A phenylalanine lies where a strand meets a helix on the small ubiquitin-related modifier (SUMO) of flowering plants, forming part of a hydrophobic groove bordered by lysines and arginines. This is our target site, and the binder is a nanobody. All structures and outcomes here are computed predictions, and none has been tested by experiment.

Target sequence: MSGVTNQEEDKKPTDQSAHINLKVKGQDGNEVFFRIKRSTQLKKLMNAYCDRQSVDLNSIAFLFDGRRLRAEQTPEELEMEDGDEIDAMLHQTGGGGAII

Starting nanobody: QVQLVETGGGLVQPGGSLRLSCTASGYAFSDYGMNWVRQAPGKGLEWLSGINADGEVEYYVDSVKGRFTISRDNAKNTLYLQMNSLQPDDTAVYFCARPSKPGSSGRGTIYWGQGTQVTVSS

Co-folded model of the target and the binder:
């Protein structure tokens, strides 16, 4: 008897099937695999990545499909899918160069 | 005094499951991210997984993603690691770890528990 569908209410604090797995790749080839809710603001992922890598949040640009992510965006708003990749790139701060 | 106590280790067959617990005291548990690390026989320490302070962000190394799940219960000051599909290479002493600063999940001074032994053998 299959009875594994048990957390349909939004009152429980965890284990919703709304989670998504994302990979963050640094320029040095390091990869960290994240699991967050599709409704979680990416700020929390960015903060966790920077804390794990011991780098300043201001020094990293996060890119999805070549576009810079904003901290307030969510995987749901961006229509991210399970297994999607985010690039973490060292942000050049001195020149203000155009990034297309 | 920061104290971390790991429990839940044991002997399992390959393919088996275990759930580790880490009970924290001596600090505001909900203000800190937490990590699981392990040390296999004759090896150095290997970081496996972390979770941020509110539990909304979980992160993993490739070798355990999909098999291990980190979680926390801030009301009980407890960190968990659900380990599924265990393999002999997972044999190690498992430690929970707290960074020295709030909000940090990475480098710097880390507080450790005593560890709990996990042995996977047929």
């Amino acid at each position: 008897m299959s009875g594994v569908t048990n957390q349909e209410e939004d009152k429980k604090p965890t284990d919703q099937s709304a989670h998504i797995n994302l990979k963050v790749k640094g320029q040095d080839g390091n990869e960290v695999f994240f699991r967050i809710k599709r409704s979680t603001q990416l700020k929390k992922l960015m903060n966790a990545y920077c804390d794990r890598q011991s780098v300043d949040l201001n020094s990293i640009a996060f890119l999805f499909d070549g576009r810079r992510l904003r901290a307030e965006q969510t995987p749901e708003e961006l229509e991210m899918e399970d297994g999607d990749e985010i690039d973490a790139m060292l942000h050049q701060t001195g020149g203000g160069g155009a990034i297309i | 005094q920061v104290q971390l106590v790991e429990t839940g280790g044991g002997l399992v067959q390959p393919g088996g499951s275990l759930r580790l617990s880490c009970t924290a005291s001596g600090y505001a548990f909900s203000d800190y991210g937490m990590n699981w690390v392990r040390q296999a026989p004759g090896k150095g320490l290997e970081w496996l997984s972390g979770i941020n302070a509110d539990g909304e962000v979980e992160y993993y190394v490739d070798s355990v993603k999909g098999r291990f799940t980190i979680s926390r219960d801030n009301a009980k000051n407890t960190l968990y690691l659900q380990m599924n599909s265990l393999q002999p290479d997972d044999t190690a002493v498992y430690f929970c770890a707290r960074p020295s600063k709030p909000g940090s999940s990475g480098r710097g001074t880390i507080y450790w528990g005593q560890g709990t032994q996990v042995t996977v053998s047929s």

Numbering is sequential along each chain, and residues belong to the binder unless assigned to the target. At the start, V57 in CDR2 rests against target F34, I36 and K44, while Y59 covers target V32, F34, A48 and R52. E58 and Y60 pair backbone to backbone with target R35 and F33, respectively. Salt bridges join D54 and E56 to target K44, and E58 to target R35. Each trial is compared with the best design so far, which we call the baseline.

In trial 1, following E58R+S105Y, predicted binding is greatly reduced. No reliable bound structure emerges. S105 only grazes the target helix beforehand, whereas E58 holds a salt bridge with target R35. Facing arginine with arginine is a plausible cause, although the two mutations cannot be separated.

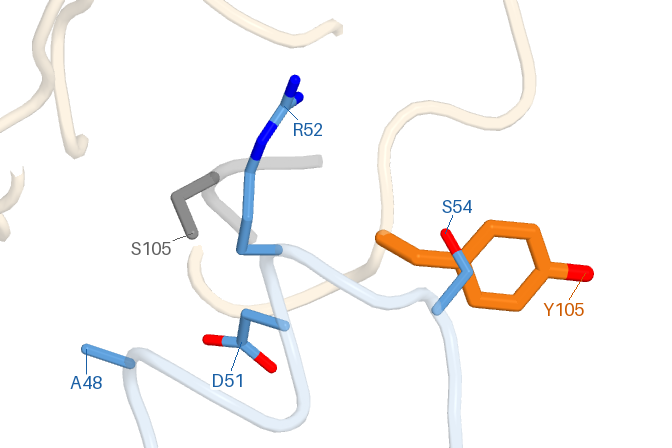
S105Y is overlaid on the earlier pose near target A48, D51, R52 and S54, with the old side chain gray, the new one orange and target residues blue. In every panel, a dashed line is a polar contact in that particular model; the description keeps to bonds found in a majority of the models.

Against the baseline, S104G in trial 2 is predicted to win on binding. Both serine and glycine merely brush target D51, so the contacts do not explain the gain. Glycine may let CDR3 adopt a more comfortable backbone shape. S104G is carried forward.

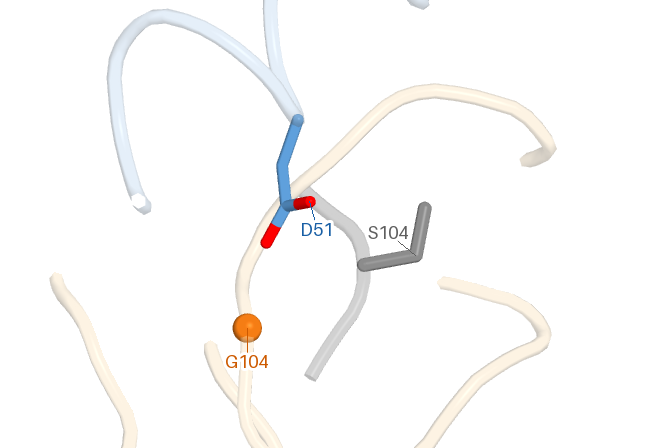
S104G is shown beside target D51.

Modelling E58M+G106H in trial 3 suggests poorer binding. Methionine keeps the backbone hydrogen bond and the packing with target R35 but cannot form the salt bridge. H106 settles against target R52, while W47 loses that contact and Y59 leaves target A48. Either mutation could be responsible, and neither is kept.

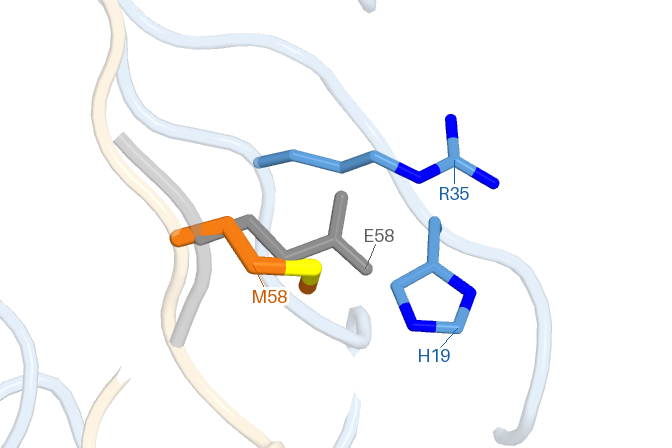
E58M appears with target H19 and R35.

Carrying D54Y+G106K, the binder of trial 4 is predicted to interact more weakly than the baseline. Tyrosine gives up the salt bridge to target K44 and finds no lasting replacement. K106 lies against target R52 and hydrogen bonds to its backbone, but the new contacts apparently fail to offset the losses, which include Y59 against target A48.

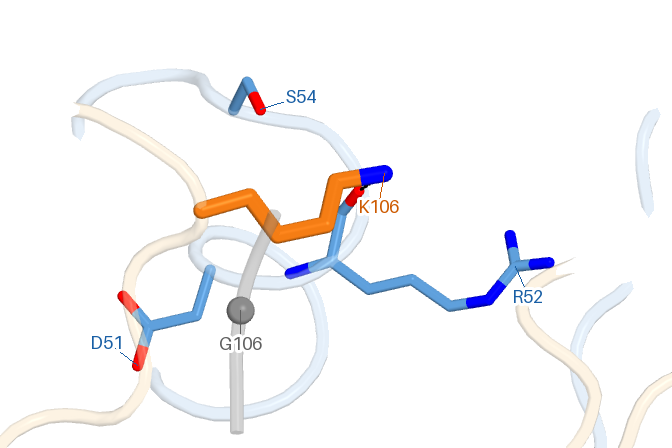
G106K is drawn with target D51, R52 and S54.

After E58R+Y59D in trial 5, computed binding falls sharply, and the nanobody cannot be placed with confidence. One mutation reverses the charge facing target R35. The other replaces an aromatic ring over target V32 and F34 with a short carboxylate, which is costly to bury. Both plausibly hurt.

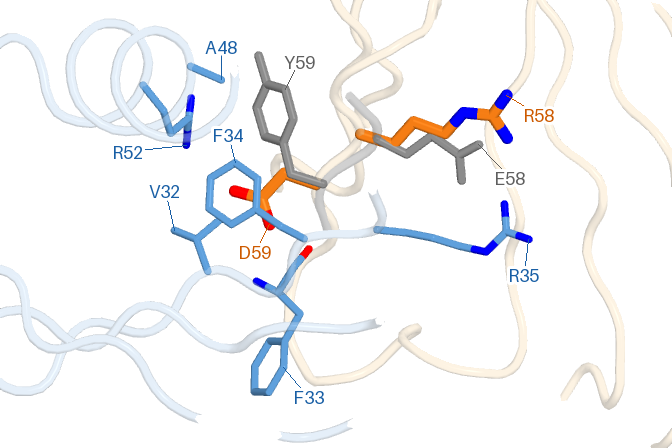
E58R+Y59D is superimposed on the earlier pose among target V32, F34, R35, A48 and R52.

Trial 6, Y59R+S105T, is expected to lose heavily on binding. The bound arrangement is again uncertain. S105 has only a glancing contact with target D51, so suspicion falls on Y59R, which brings positive charge to a hydrophobic patch beside target R52. That remains an inference, since the mutations come together.

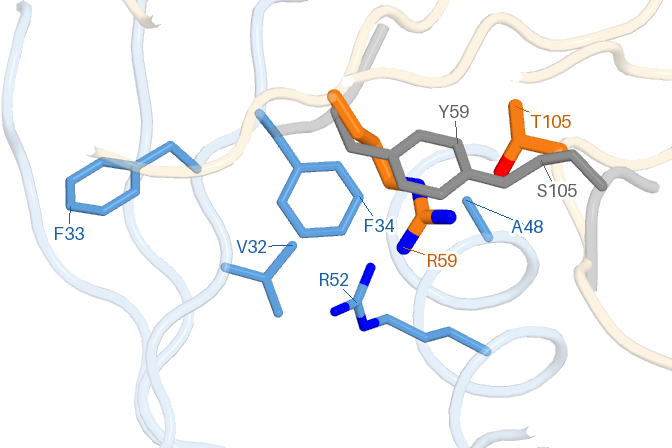
Y59R+S105T is shown with target V32, F33, F34, A48 and R52.

For K101G+R107S, trial 7, the calculation points to better binding. Position 101 has no persistent target contact before or after, and serine gives up the packing of R107 against target R52 and S54. Contacts therefore offer no explanation, though shedding two positive charges may ease the approach to a basic surface. Both mutations join the baseline.

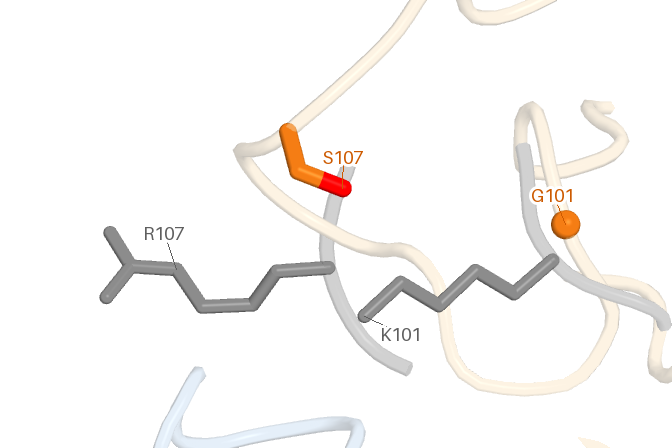
K101G+R107S is shown with the old binder laid onto the new pose and no target residue near enough to draw.

With E56L+E58Q in trial 8, the modelled interaction is much weaker than that of the baseline, and no dependable pose is found. Neutral side chains replace the glutamates that pair with target K44 and R35. Glutamine nearly preserves the shape of glutamate, but neither it nor leucine can make a salt bridge.

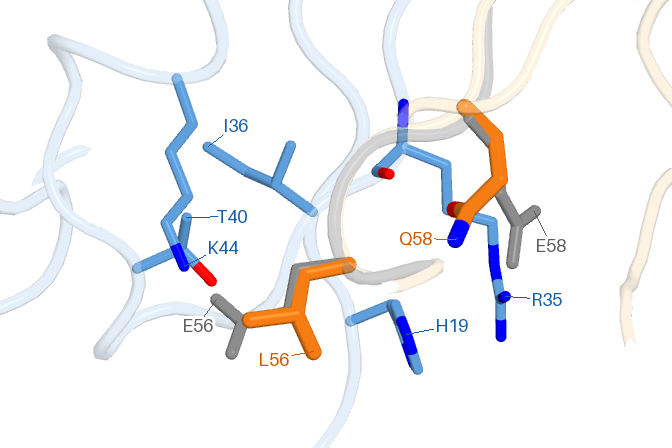
E56L+E58Q is overlaid on the earlier pose near target R35, I36, T40 and K44.

Following D54P+E56R in trial 9, predicted binding drops steeply, leaving no trustworthy structure to inspect. Both acidic partners of target K44 are removed, and one becomes a like charge. Proline may also distort the CDR2 turn.

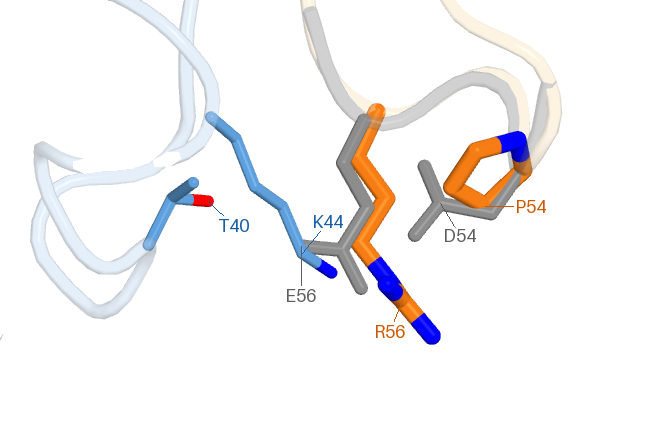
D54P+E56R is placed on the earlier pose beside target T40 and K44.

V57Q, trial 10, is predicted to lose to the baseline by a wide margin. Valine nestles against target F34, I36 and K44, whereas the glutamine variant has no well-defined placement. This single mutation suggests that the groove accepts a longer, polar side chain poorly, perhaps because the amide must shed water without finding hydrogen bond partners.

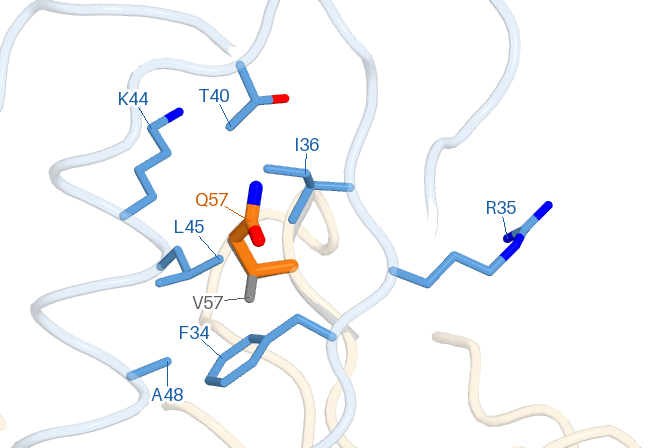
V57Q is set on the earlier pose among target F34, I36, K44, L45 and A48.

Modelling G103P+I110Y in trial 11 suggests better binding. The new side chains make only light contact, P103 with target N47 and D51, and Y110 with target D51. Nearby, however, the backbones of G104 and G106 gain hydrogen bonds to that aspartate. Proline may hold the loop in a suitable shape, but tyrosine could contribute too. The pair is carried forward.

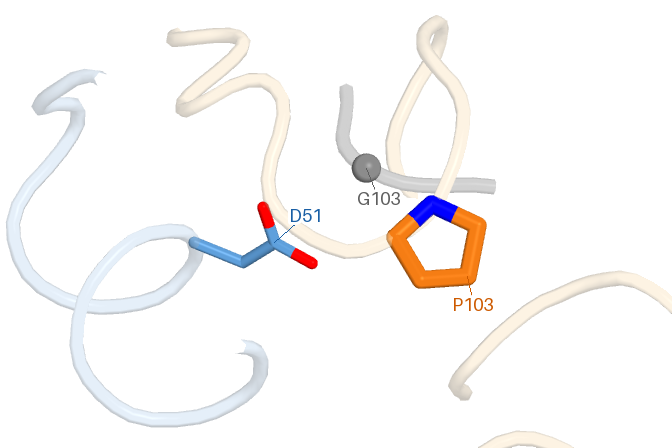
G103P appears next to target D51.

Carrying N52Y+E56R in trial 12, the binder forms a far weaker predicted interaction. Y52 leans on target K44, which asparagine hardly reaches. R56, though, loses the hydrogen bond to target T40 and the salt bridge to target K44, and sits close to the positive charges of target K37 and K44. Repulsion probably outweighs the added packing.

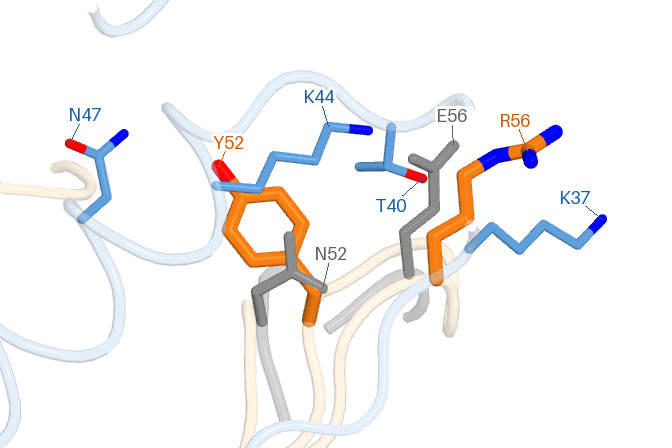
N52Y+E56R is drawn with target K37, T40, K44 and N47.

After E58I in trial 13, computed binding is reduced. The backbone hydrogen bond to target R35 survives, but the salt bridge and packing with that arginine disappear, and K65 loses contact with target F33. Together with the other replacements of E58, this suggests that the acidic side chain adds something that backbone pairing cannot supply.

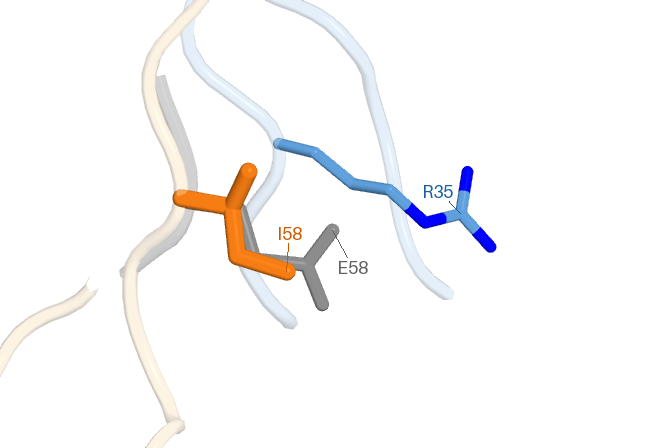
E58I is shown opposite target R35.

Against the baseline, V57W in trial 14 is expected to lose badly on binding. Tryptophan retains the partners of valine and also reaches target A48. Around it, however, D54 loses its salt bridge to target K44, E56 its hydrogen bond to target T40, and Y59 its contact with target A48. The large ring seems to fit only by displacing its neighbors.

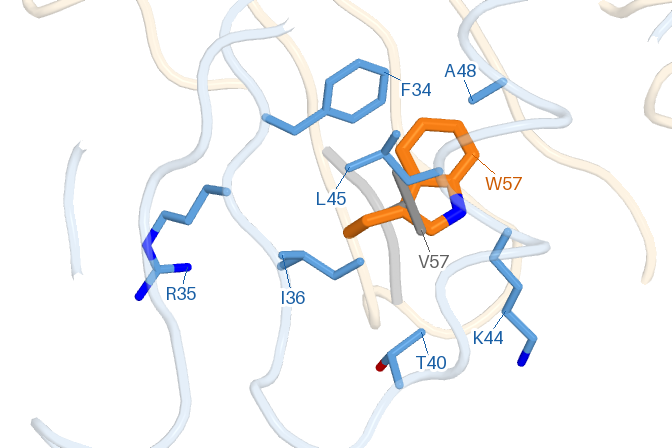
V57W appears among target F34, I36, T40, K44 and A48.

The prediction for V57F, trial 15, is much poorer binding. With no credible pose, we cannot read off new contacts. Phenylalanine is hydrophobic like valine, so size or shape is the likelier difficulty beside target F34 and I36.

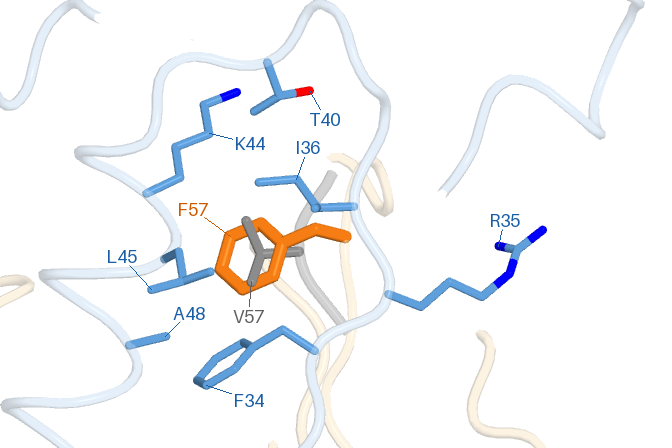
V57F is shown with target F34, I36, K44, L45 and A48.

With E56N in trial 16, the modelled interaction is weaker than that of the baseline. Shorter and uncharged, asparagine only skims target T40, K44 and their neighbors, losing both the hydrogen bond and the salt bridge. Reach and charge change together, so either may matter.

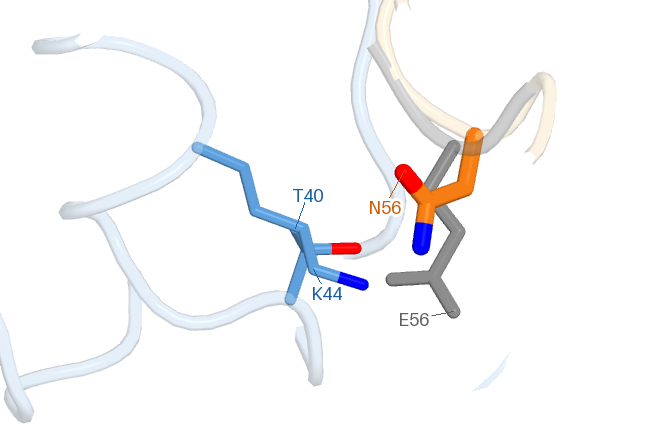
E56N is drawn beside target T40 and K44.

Following N52Q+V57Y in trial 17, predicted binding is greatly reduced, and the complex is poorly defined. N52 has little contact to lose, just a light touch on target K44. Tyrosine crowding the groove would agree with the other aromatic replacements of V57, although N52Q is not tested alone.

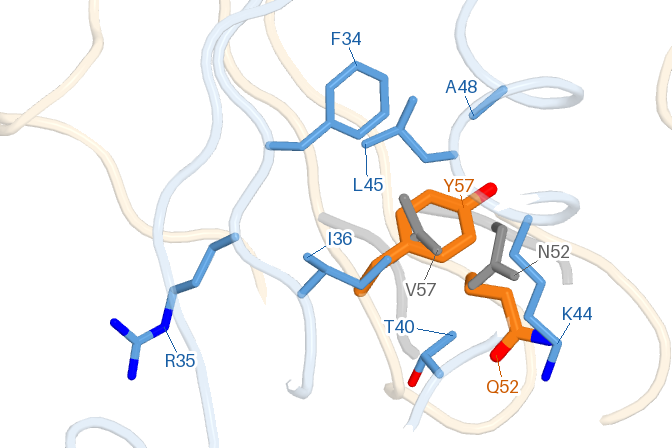
N52Q+V57Y appears with target F34, I36, T40, K44 and A48.

G106W, trial 18, is predicted to lose on binding. Tryptophan gains packing and a hydrogen bond with target S54, but the backbone hydrogen bonds from positions 104, 105 and 106 to target D51 all vanish. Glycine probably permits a close approach that a bulky residue prevents. The baseline stands.

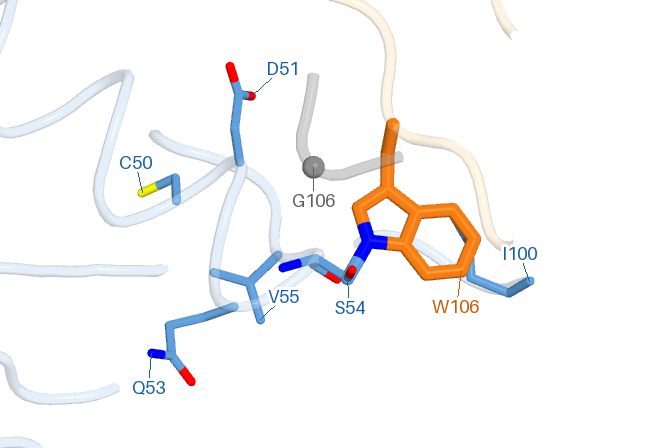
G106W is shown near target C50, D51, Q53, S54 and V55.

The best design overall is that of trial 11, which carries K101G+G103P+S104G+R107S+I110Y, all in CDR3, and is predicted to bind far better than the start.

Final sequence: QVQLVETGGGLVQPGGSLRLSCTASGYAFSDYGMNWVRQAPGKGLEWLSGINADGEVEYYVDSVKGRFTISRDNAKNTLYLQMNSLQPDDTAVYFCARPSGPPGSGSGTYYWGQGTQVTVSS

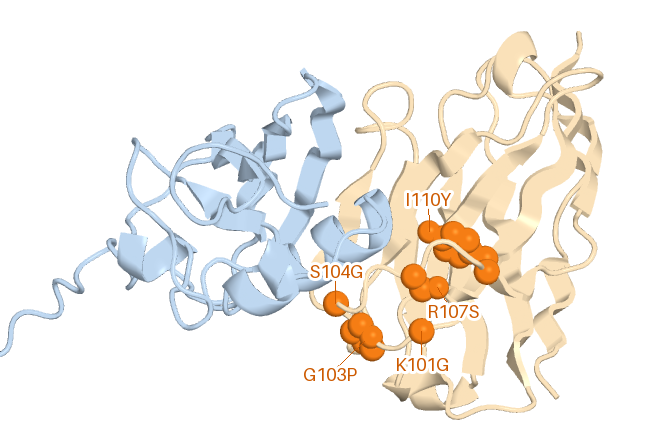
The whole final complex shows the target in pale blue and the binder in pale orange, with side chains that differ from the start as orange spheres.

For this target, the predictions favor a compact hydrophobic center with acidic edges. Position 57 suits valine against target F34 and I36, and position 59 appears to suit tyrosine over target V32, F34 and A48, though it is changed only in pairs. Glutamate is preferred at 56, for target T40 and K44, and at 58, for target R35, with less direct support for aspartate at 54. The backbones of E58 and Y60 pair with the target strand, supported by untested framework contacts from W47, D62 and K65.

In CDR3, the predictions favor a loop with less positive charge and small residues at 104 to 106, whose backbones can hydrogen bond to target D51. They argue against polar or aromatic residues at 57, charged residues at 59, neutral or basic replacements for the CDR2 acids, and bulk at 106, even when the larger side chain makes contacts of its own.